Interviewer: What surface does this minibinder cover? Its target is a putative ABC transport system ATP-binding protein from Eubacteriales.

Target sequence: MKAKDIAKLRRKDFGFVFQQSSLVSNLSLFENVAVSGYLCKGKSVKEVNKRTDELLKAVGVYEVKKHLPTQVSGGQQQRASIARALITSPSILFADEPTGALNSKSGQEVLDLLTVENRKGQSILMVTHDIKAAVRANRIIYIEDGRIVGELSLSPYEETERKSRKTQILSWLSKKGW

Starting binder: MKWLTPGGFLVVFAVEDFDNDWFRSIVAKLKEELEELLELASDVDDDDGKKFLDSMISWIERIISLLEEFVDERDDD

The predicted pose of the binder on its target:
């Protein structure tokens, strides 16, 4: 797939994060993020470069921004892919199993990052089978065999509530047959 | 698409206000994106690019279906 085709997929209305980061292997982390920004109308190169630095700092990979994807960890790749999805200032960020290929520690760091971005005003829709991700959300839809089984609404996430929210969600899921 | 296979999956939302108008707006935007992806897929002659686009299209189609089912849950038809 050509860079032109990738740019069309990263439209300013939606950001996408998949289980595999899908970073372009011959571009640095900085370049992977900035290229998506350069293709957005109405932003100068200087504006895009400044925003790219800010996002790479926010996702915790600024110090390795000049590295190729193969030179950093899978968790660092995934955090860079989140920055890439955010550079266009999307109305909603879609995430498909964004921690599914990560170990427990790296997965928690990605969830913490998404939580921080959500607190900044970023709407996020995530598909996952990981309860740790659901704990961060204010609304959960349970899907089984491609059908909606139920939904649960929660107050906005607070770090001190992590354990009690997990218990509440697991209890609800158990009643639904999880 | 993993969430189309047997087993339980969670669609989780982290936004402040969810009402049917918000969901309808998202569905409309997703349908617009889907139309553009379908056009792009018809023009791509690279096998790997086509597989990637087909996966995106399938994911978006499934999300649209879920959100429409959610919005229409109060309708008897």
């Amino acid at each position: 797939m050509k860079a032109k085709d990738i740019a069309k997929l990263r439209r300013k209305d939606f950001g996408f994060v998949f289980q595999q980061s899908s970073l372009v292997s011959n571009l640095s982390l900085f370049e992977n993020v900035a290229v998506s920004g350069y293709l957005c109308k109405g932003k100068s190169v200087k504006e895009v470069n400044k925003r790219t630095d800010e996002l790479l700092k926010a996702v915790g990979v600024y110090e390795v921004k000049k590295h190729l994807p193969t030179q950093v960890s899978g968790g660092q790749q995934q955090r860079a892919s989140i920055a890439r999805a955010l550079i266009t200032s999307p109305s909603i960020l879609f995430a498909d199993e964004p921690t599914g290929a990560l170990n427990s520690k790296s997965g928690q760091e990605v969830l913490d990052l998404l939580t921080v971005e959500n607190r900044k005003g970023q709407s996020i829709l995530m598909v996952t089978h990981d309860i740790k991700a659901a704990v961060r959300a204010n609304r959960i839809i349970y899907i089984e065999d491609g059908r909606i089984v139920g939904e649960l609404s929660l107050s906005p996430y607070e770090e001190t509530e992590r354990k009690s929210r997990k218990t509440q969600i697991l209890s609800w899921l158990s009643k639904k047959g999880w | 698409m993993k969430w189309l296979t047997p087993g339980g999956f969670l669609v989780v939302f982290a936004v402040e206000d969810f009402d049917n108008d918000w969901f309808r707006s998202i569905v409309a935007k997703l349908k617009e994106e889907l139309e553009e992806l379908l056009e792009l897929a018809s023009d791509v002659d690279d096998d790997d690019g086509k597989k990637f686009l087909d996966s995106m299209i399938s994911w978006i189609e499934r999300i649209i279906s879920l959100l429409e089912e959610f919005v229409d849950e109060r309708d008897d038809d």

Designer: A largely hydrophobic stretch of beta strands. The binder's two helices lie across target F14, F16, F94 and I148, with its single strand near target T128. All structures and binding effects here are computed estimates that experiments would have to confirm.

Interviewer: The first step changes the binder by K2N+L10Y+E69D. K2 has no stable contact, strand residue L10 grazes target V127 and I141, and helical E69 rests on target I148. Keep, cut, or indifferent?

Designer: Cut; predicted binding is far worse. No reliable pose emerges, so contacts cannot explain the loss.

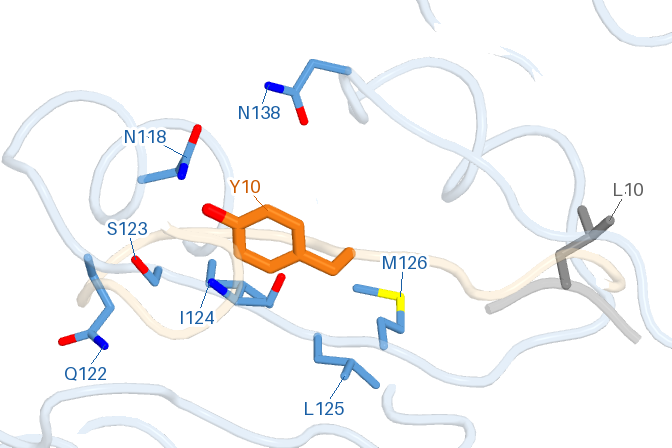
L10Y overlaid on the earlier pose near target L125 and M126, with the old side chain gray, the new one orange and target residues blue. Each close-up shows one of several predicted models, with close polar atoms joined by dashes; a bond that most other predictions lack is treated as absent in the text.

Interviewer: Binder F9, on the strand, contacts target T128 and H129; its loop residue F18 brushes target R139, and its helical L37 meets target L9. Could F9K+F18V+L37I weaken the interaction?

Designer: Yes, it is predicted to. Again the pose is uncertain, and no single mutation can be blamed.

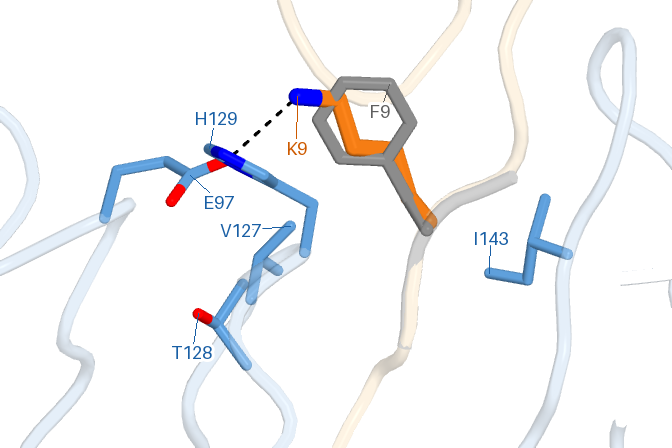
F9K near target E97, T128 and H129.

Interviewer: L40, in the binder's first helix, skims target D5, K8 and L9. Can you tell me whether L40I damages the interface?

Designer: Predicted binding holds about level, so the starting design stays. Isoleucine settles against target K8, apparently an even trade between similar side chains.

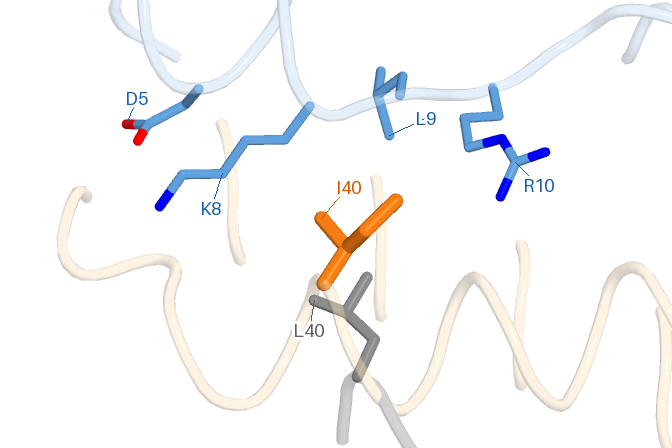
L40I near target D5, K8 and L9.

Interviewer: W59, in the second helix, contacts target F16, F94 and D96, hydrogen bonding to the last. With W59F, does the binder hold on any differently?

Designer: Yes, far better in the prediction, making this the best design so far. Phenylalanine loses the hydrogen bond but keeps those neighbours and adds target F18. The smaller ring probably fits this aromatic patch better.

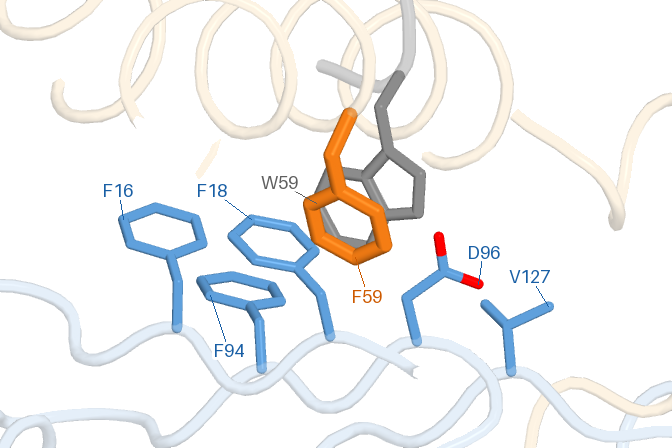
W59F among target F16, F18, F94 and D96.

Interviewer: Building on that, give me a call on V11Y. This strand valine lightly touches target L125, M126, R139 and I140.

Designer: Cut; computed binding falls sharply. Tyrosine also reaches target V127, T128 and I141, but sits snugly against nothing. Its rigid, polar-tipped ring may be too bulky here.

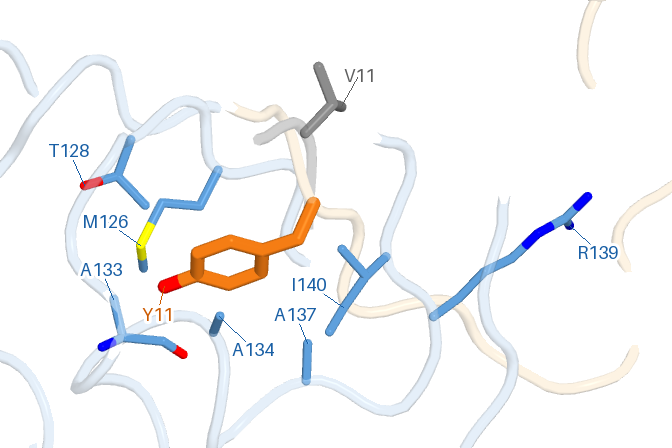
V11Y near target M126, T128 and I140.

Interviewer: Could F9P+E16N+I63L weaken binding? F9 now leans on target H129, loop residue E16 grazes target S123, and helical I63 skims target F94 and L125.

Designer: Yes, weaker binding is expected, so it is dropped. P9 retains target H129, N16 makes only glancing contacts, and L63 presses closer to target F94 and L125. Those contacts don't explain the loss, though proline lacks the backbone NH used in strand pairing.

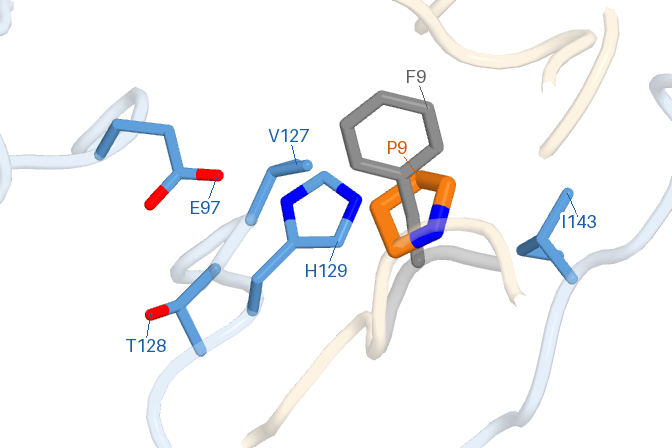
F9P near target T128 and H129.

Interviewer: Along the second helix, D48 contacts target V24 and hydrogen bonds to S25, L66 meets target I143, and E69 brushes target G146 through I148. Does D48S+L66V+E69Q damage the interface?

Designer: No, predicted binding is about unchanged, and the set is not adopted. S48 loses its contacts, V66 adds target I148, and Q69 hydrogen bonds to the target's G146 backbone. Gains and losses may cancel.

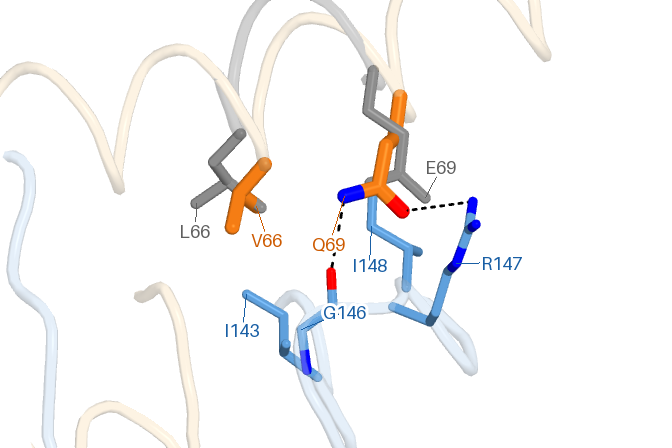
E69Q and L66V near target I143, G146 and I148.

Interviewer: If we swap in V11L+F13W+V15Y, does the hold change? These strand and loop residues make only faint contacts: V11 around target M126, F13 around target I124 and A137, and V15 around target N118.

Designer: Yes, the modelled hold improves, giving a new best design so far. L11 nestles among target M126, T128, A133, A134, A137 and I140. W13 spreads across a pocket including target L111, L114, I124 and R136, while Y15 lies against target N118, R119 and P156. The backbones of L11 and W13 pair with target M126 and I124. Fuller hydrophobic packing probably seats the strand in the target's sheet, though the credit cannot be divided.

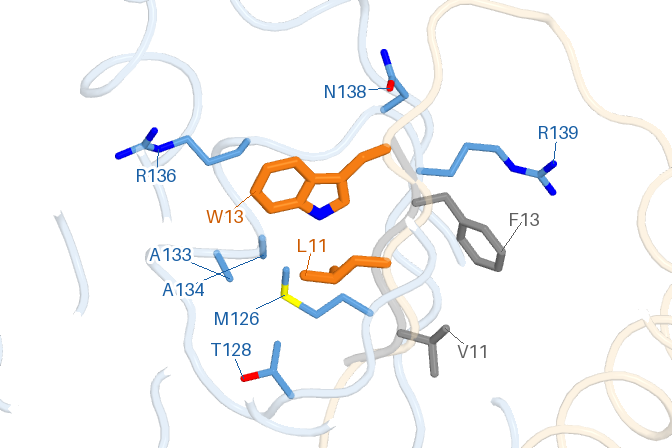
F13W and V11L near target M126, A133 and R136.

Interviewer: From there, keep or cut E69Q+F70Y? Both helix residues touch target I148, and F70 also meets target I141 and E151.

Designer: Keep; predicted binding improves, so both carry forward. Q69 hydrogen bonds to the backbone of target G146 and I148. Y70 preserves the ring contacts and adds hydrogen bonds to target R139 and E151. Its hydroxyl plausibly suits this polar rim, but neither mutation is tested alone.

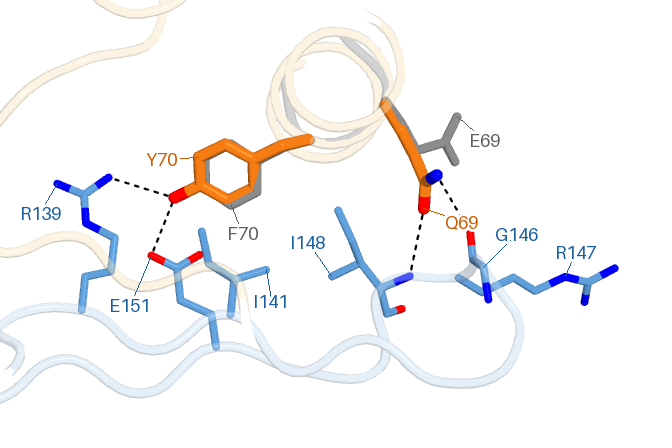
F70Y and E69Q near target R139, G146, I148 and E151.

Interviewer: L10 lies against target I141 and pairs with its backbone. Could L10R weaken the interaction?

Designer: Yes, severely, by the prediction. The pose shifts: R10 forms a salt bridge with target E97 and pairs with target I143, while binder G8 and F9 lose their backbone partners. The charge seems to pull the strand out of register.

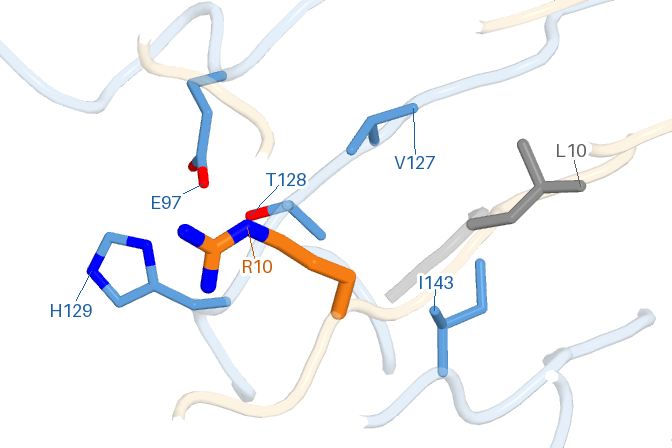
L10R near target E97, V127 and I143, with the old binder overlaid on the new pose.

Interviewer: F9 now pairs with target T128 and sits among target residues including I131, Y142, L173 and W178. Helical L53 has no lasting contact. Would F9R+L53I harm the interface?

Designer: Yes, binding is expected to suffer. I53 stays unengaged, while R9 bridges to target E97 and the pose moves, breaking earlier strand pairings. A salt bridge probably cannot replace the enclosed ring.

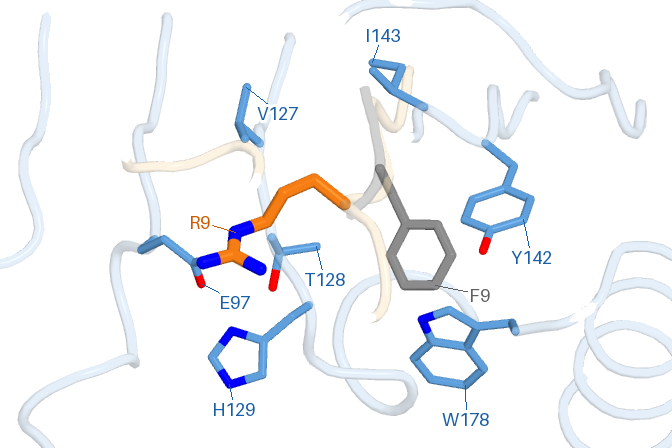
F9R near target E97, Y142 and W178.

Interviewer: Does G8K+W13D+K29G change the grip? G8 pairs with target I143, W13 fills the pocket by target L114, and helical K29 rests on target F14.

Designer: Yes, the modelled grip is far weaker. K8 bridges to target E97 in a shifted pose, D13 gives up most pocket contacts, and G29 scarcely reaches target F14. Each could contribute.

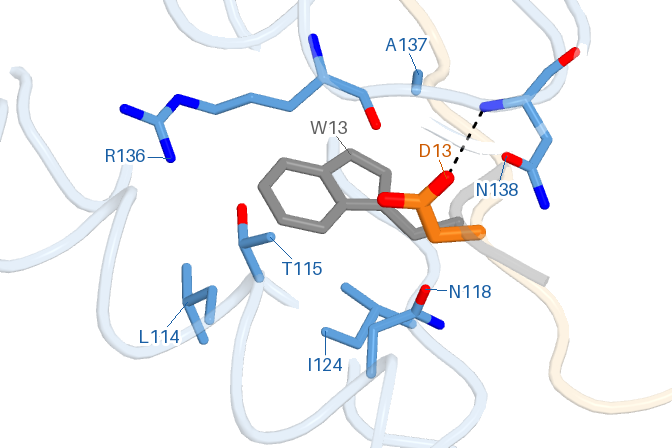
W13D near target L114, I124 and A137.

Interviewer: Your call on L10R+E16N+S55R? L10 pairs with target I141, E16 has no regular partner, and helical S55 touches target F18.

Designer: Cut; predicted binding drops steeply. N16 grazes target N138 and R55 hydrogen bonds to target S22, but R10 again finds target E97 and strand pairings are lost. Since L10R alone does similar harm, it is the likely cause.

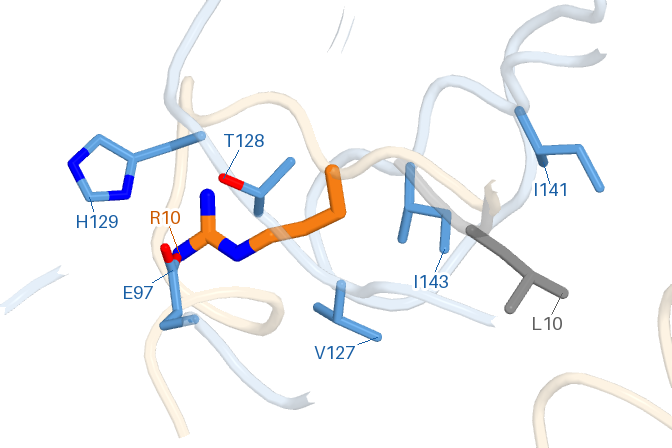
L10R near target E97, I141 and I143, with the old binder overlaid on the new pose.

Interviewer: Loop residue P6 skims target E144 and D145. In the second helix, L66 contacts target I143, and R74 forms a salt bridge with target E151, close to the like-charged target R139. Could P6Q+L66A+R74L weaken binding?

Designer: Yes, a large loss is predicted. Q6 has no stable contact, A66 hardly reaches target I143, and L74 loses the salt bridge. Those losses may outweigh any relief from charge repulsion.

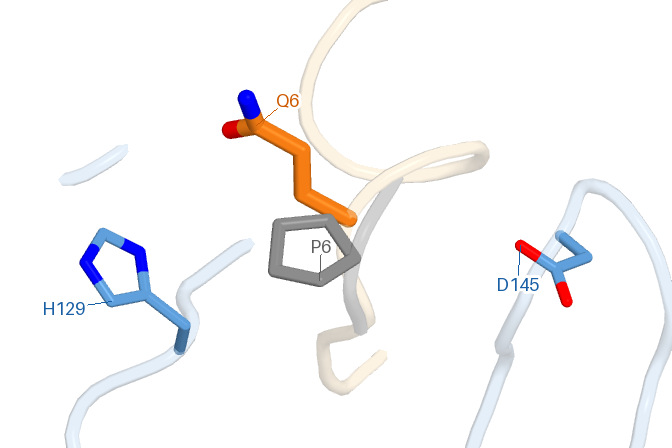
P6Q near target H129 and D145.

Interviewer: L11 sits by target M126 and A134, helical I26 meets target I92, and D48 engages target V24 and S25. Does L11M+I26M+D48E damage the interface?

Designer: Yes, computed binding worsens. M11 keeps the same neighbours, M26 adds target F14 and F94, and E48 keeps target S25 but loses V24. The contacts offer no clear explanation, though more flexible side chains may cost more to hold still.

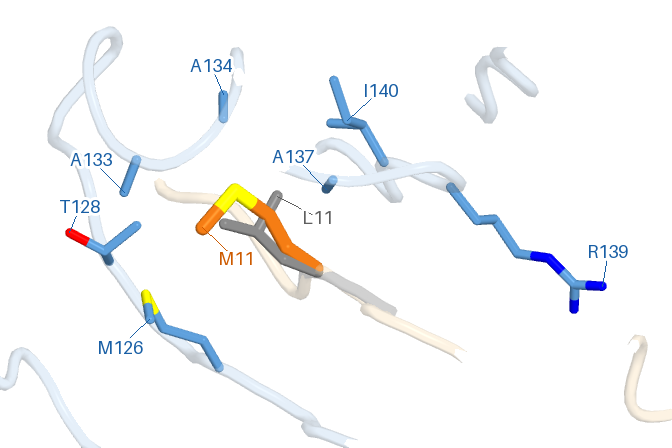
L11M among target M126, A134 and I140.

Interviewer: With W13 in its pocket by target L114 and I124, and S55 against target F18, does W13D+S55R alter the hold?

Designer: Yes, it is predicted to loosen. R55 adds target Q20 and S22. D13 keeps its backbone bonds but loses most of the packing, suggesting that a small charged group suits this pocket poorly, although W13D never appears alone.

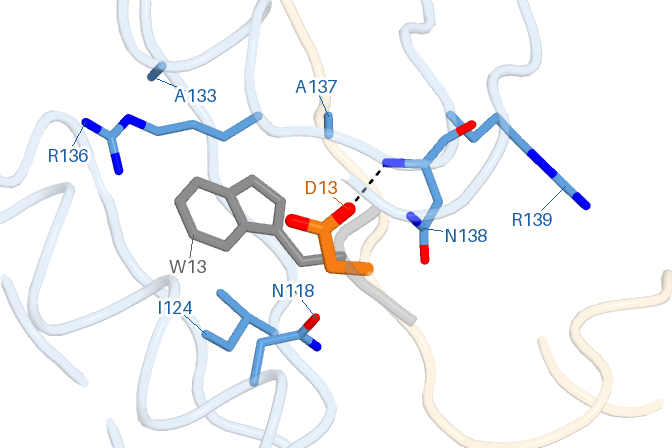
W13D near target N118, I124 and A137.

Interviewer: Which design comes out best overall?

Designer: The one carrying V11L+F13W+V15Y+W59F+E69Q+F70Y, predicted to bind far better than the start, with a confidently modelled interface.

Final sequence: MKWLTPGGFLLVWAYEDFDNDWFRSIVAKLKEELEELLELASDVDDDDGKKFLDSMISFIERIISLLEQYVDERDDD

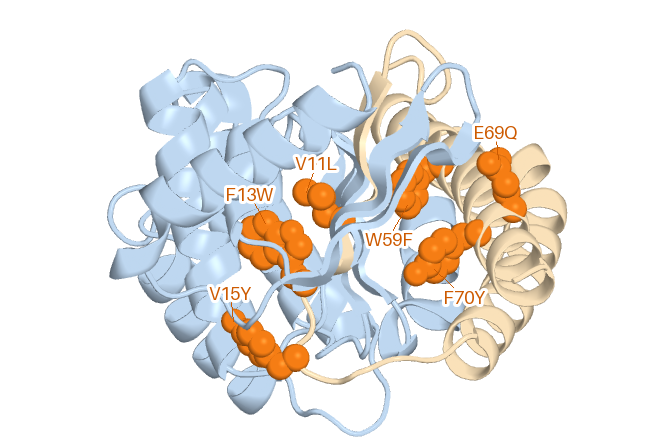
The final complex, with the target pale blue, the binder pale orange and side chains that differ from the start as orange spheres.

Interviewer: So what does this target want from a binder?

Designer: The predictions favor a binder strand paired between target I124 to T128 on one side and N138 to I143 on the other. On the binder, that goes with glycine at 8, an aromatic ring at 9, leucines at 10 and 11, tryptophan at 13 and tyrosine at 15. In the second helix, phenylalanine at 59 has the clearest support, since it is tested alone. Grouped mutations also point to leucine at 66, hydrogen-bonding Q69 and Y70, and the salt bridge from R74.

They argue against tyrosine at 11 and arginine at 10 and, less directly, against proline at 9, aspartate at 13 and positive charges at 8 or 9. A new salt bridge to target E97 looks appealing, but each time it comes with disrupted strand pairing and weaker predicted binding.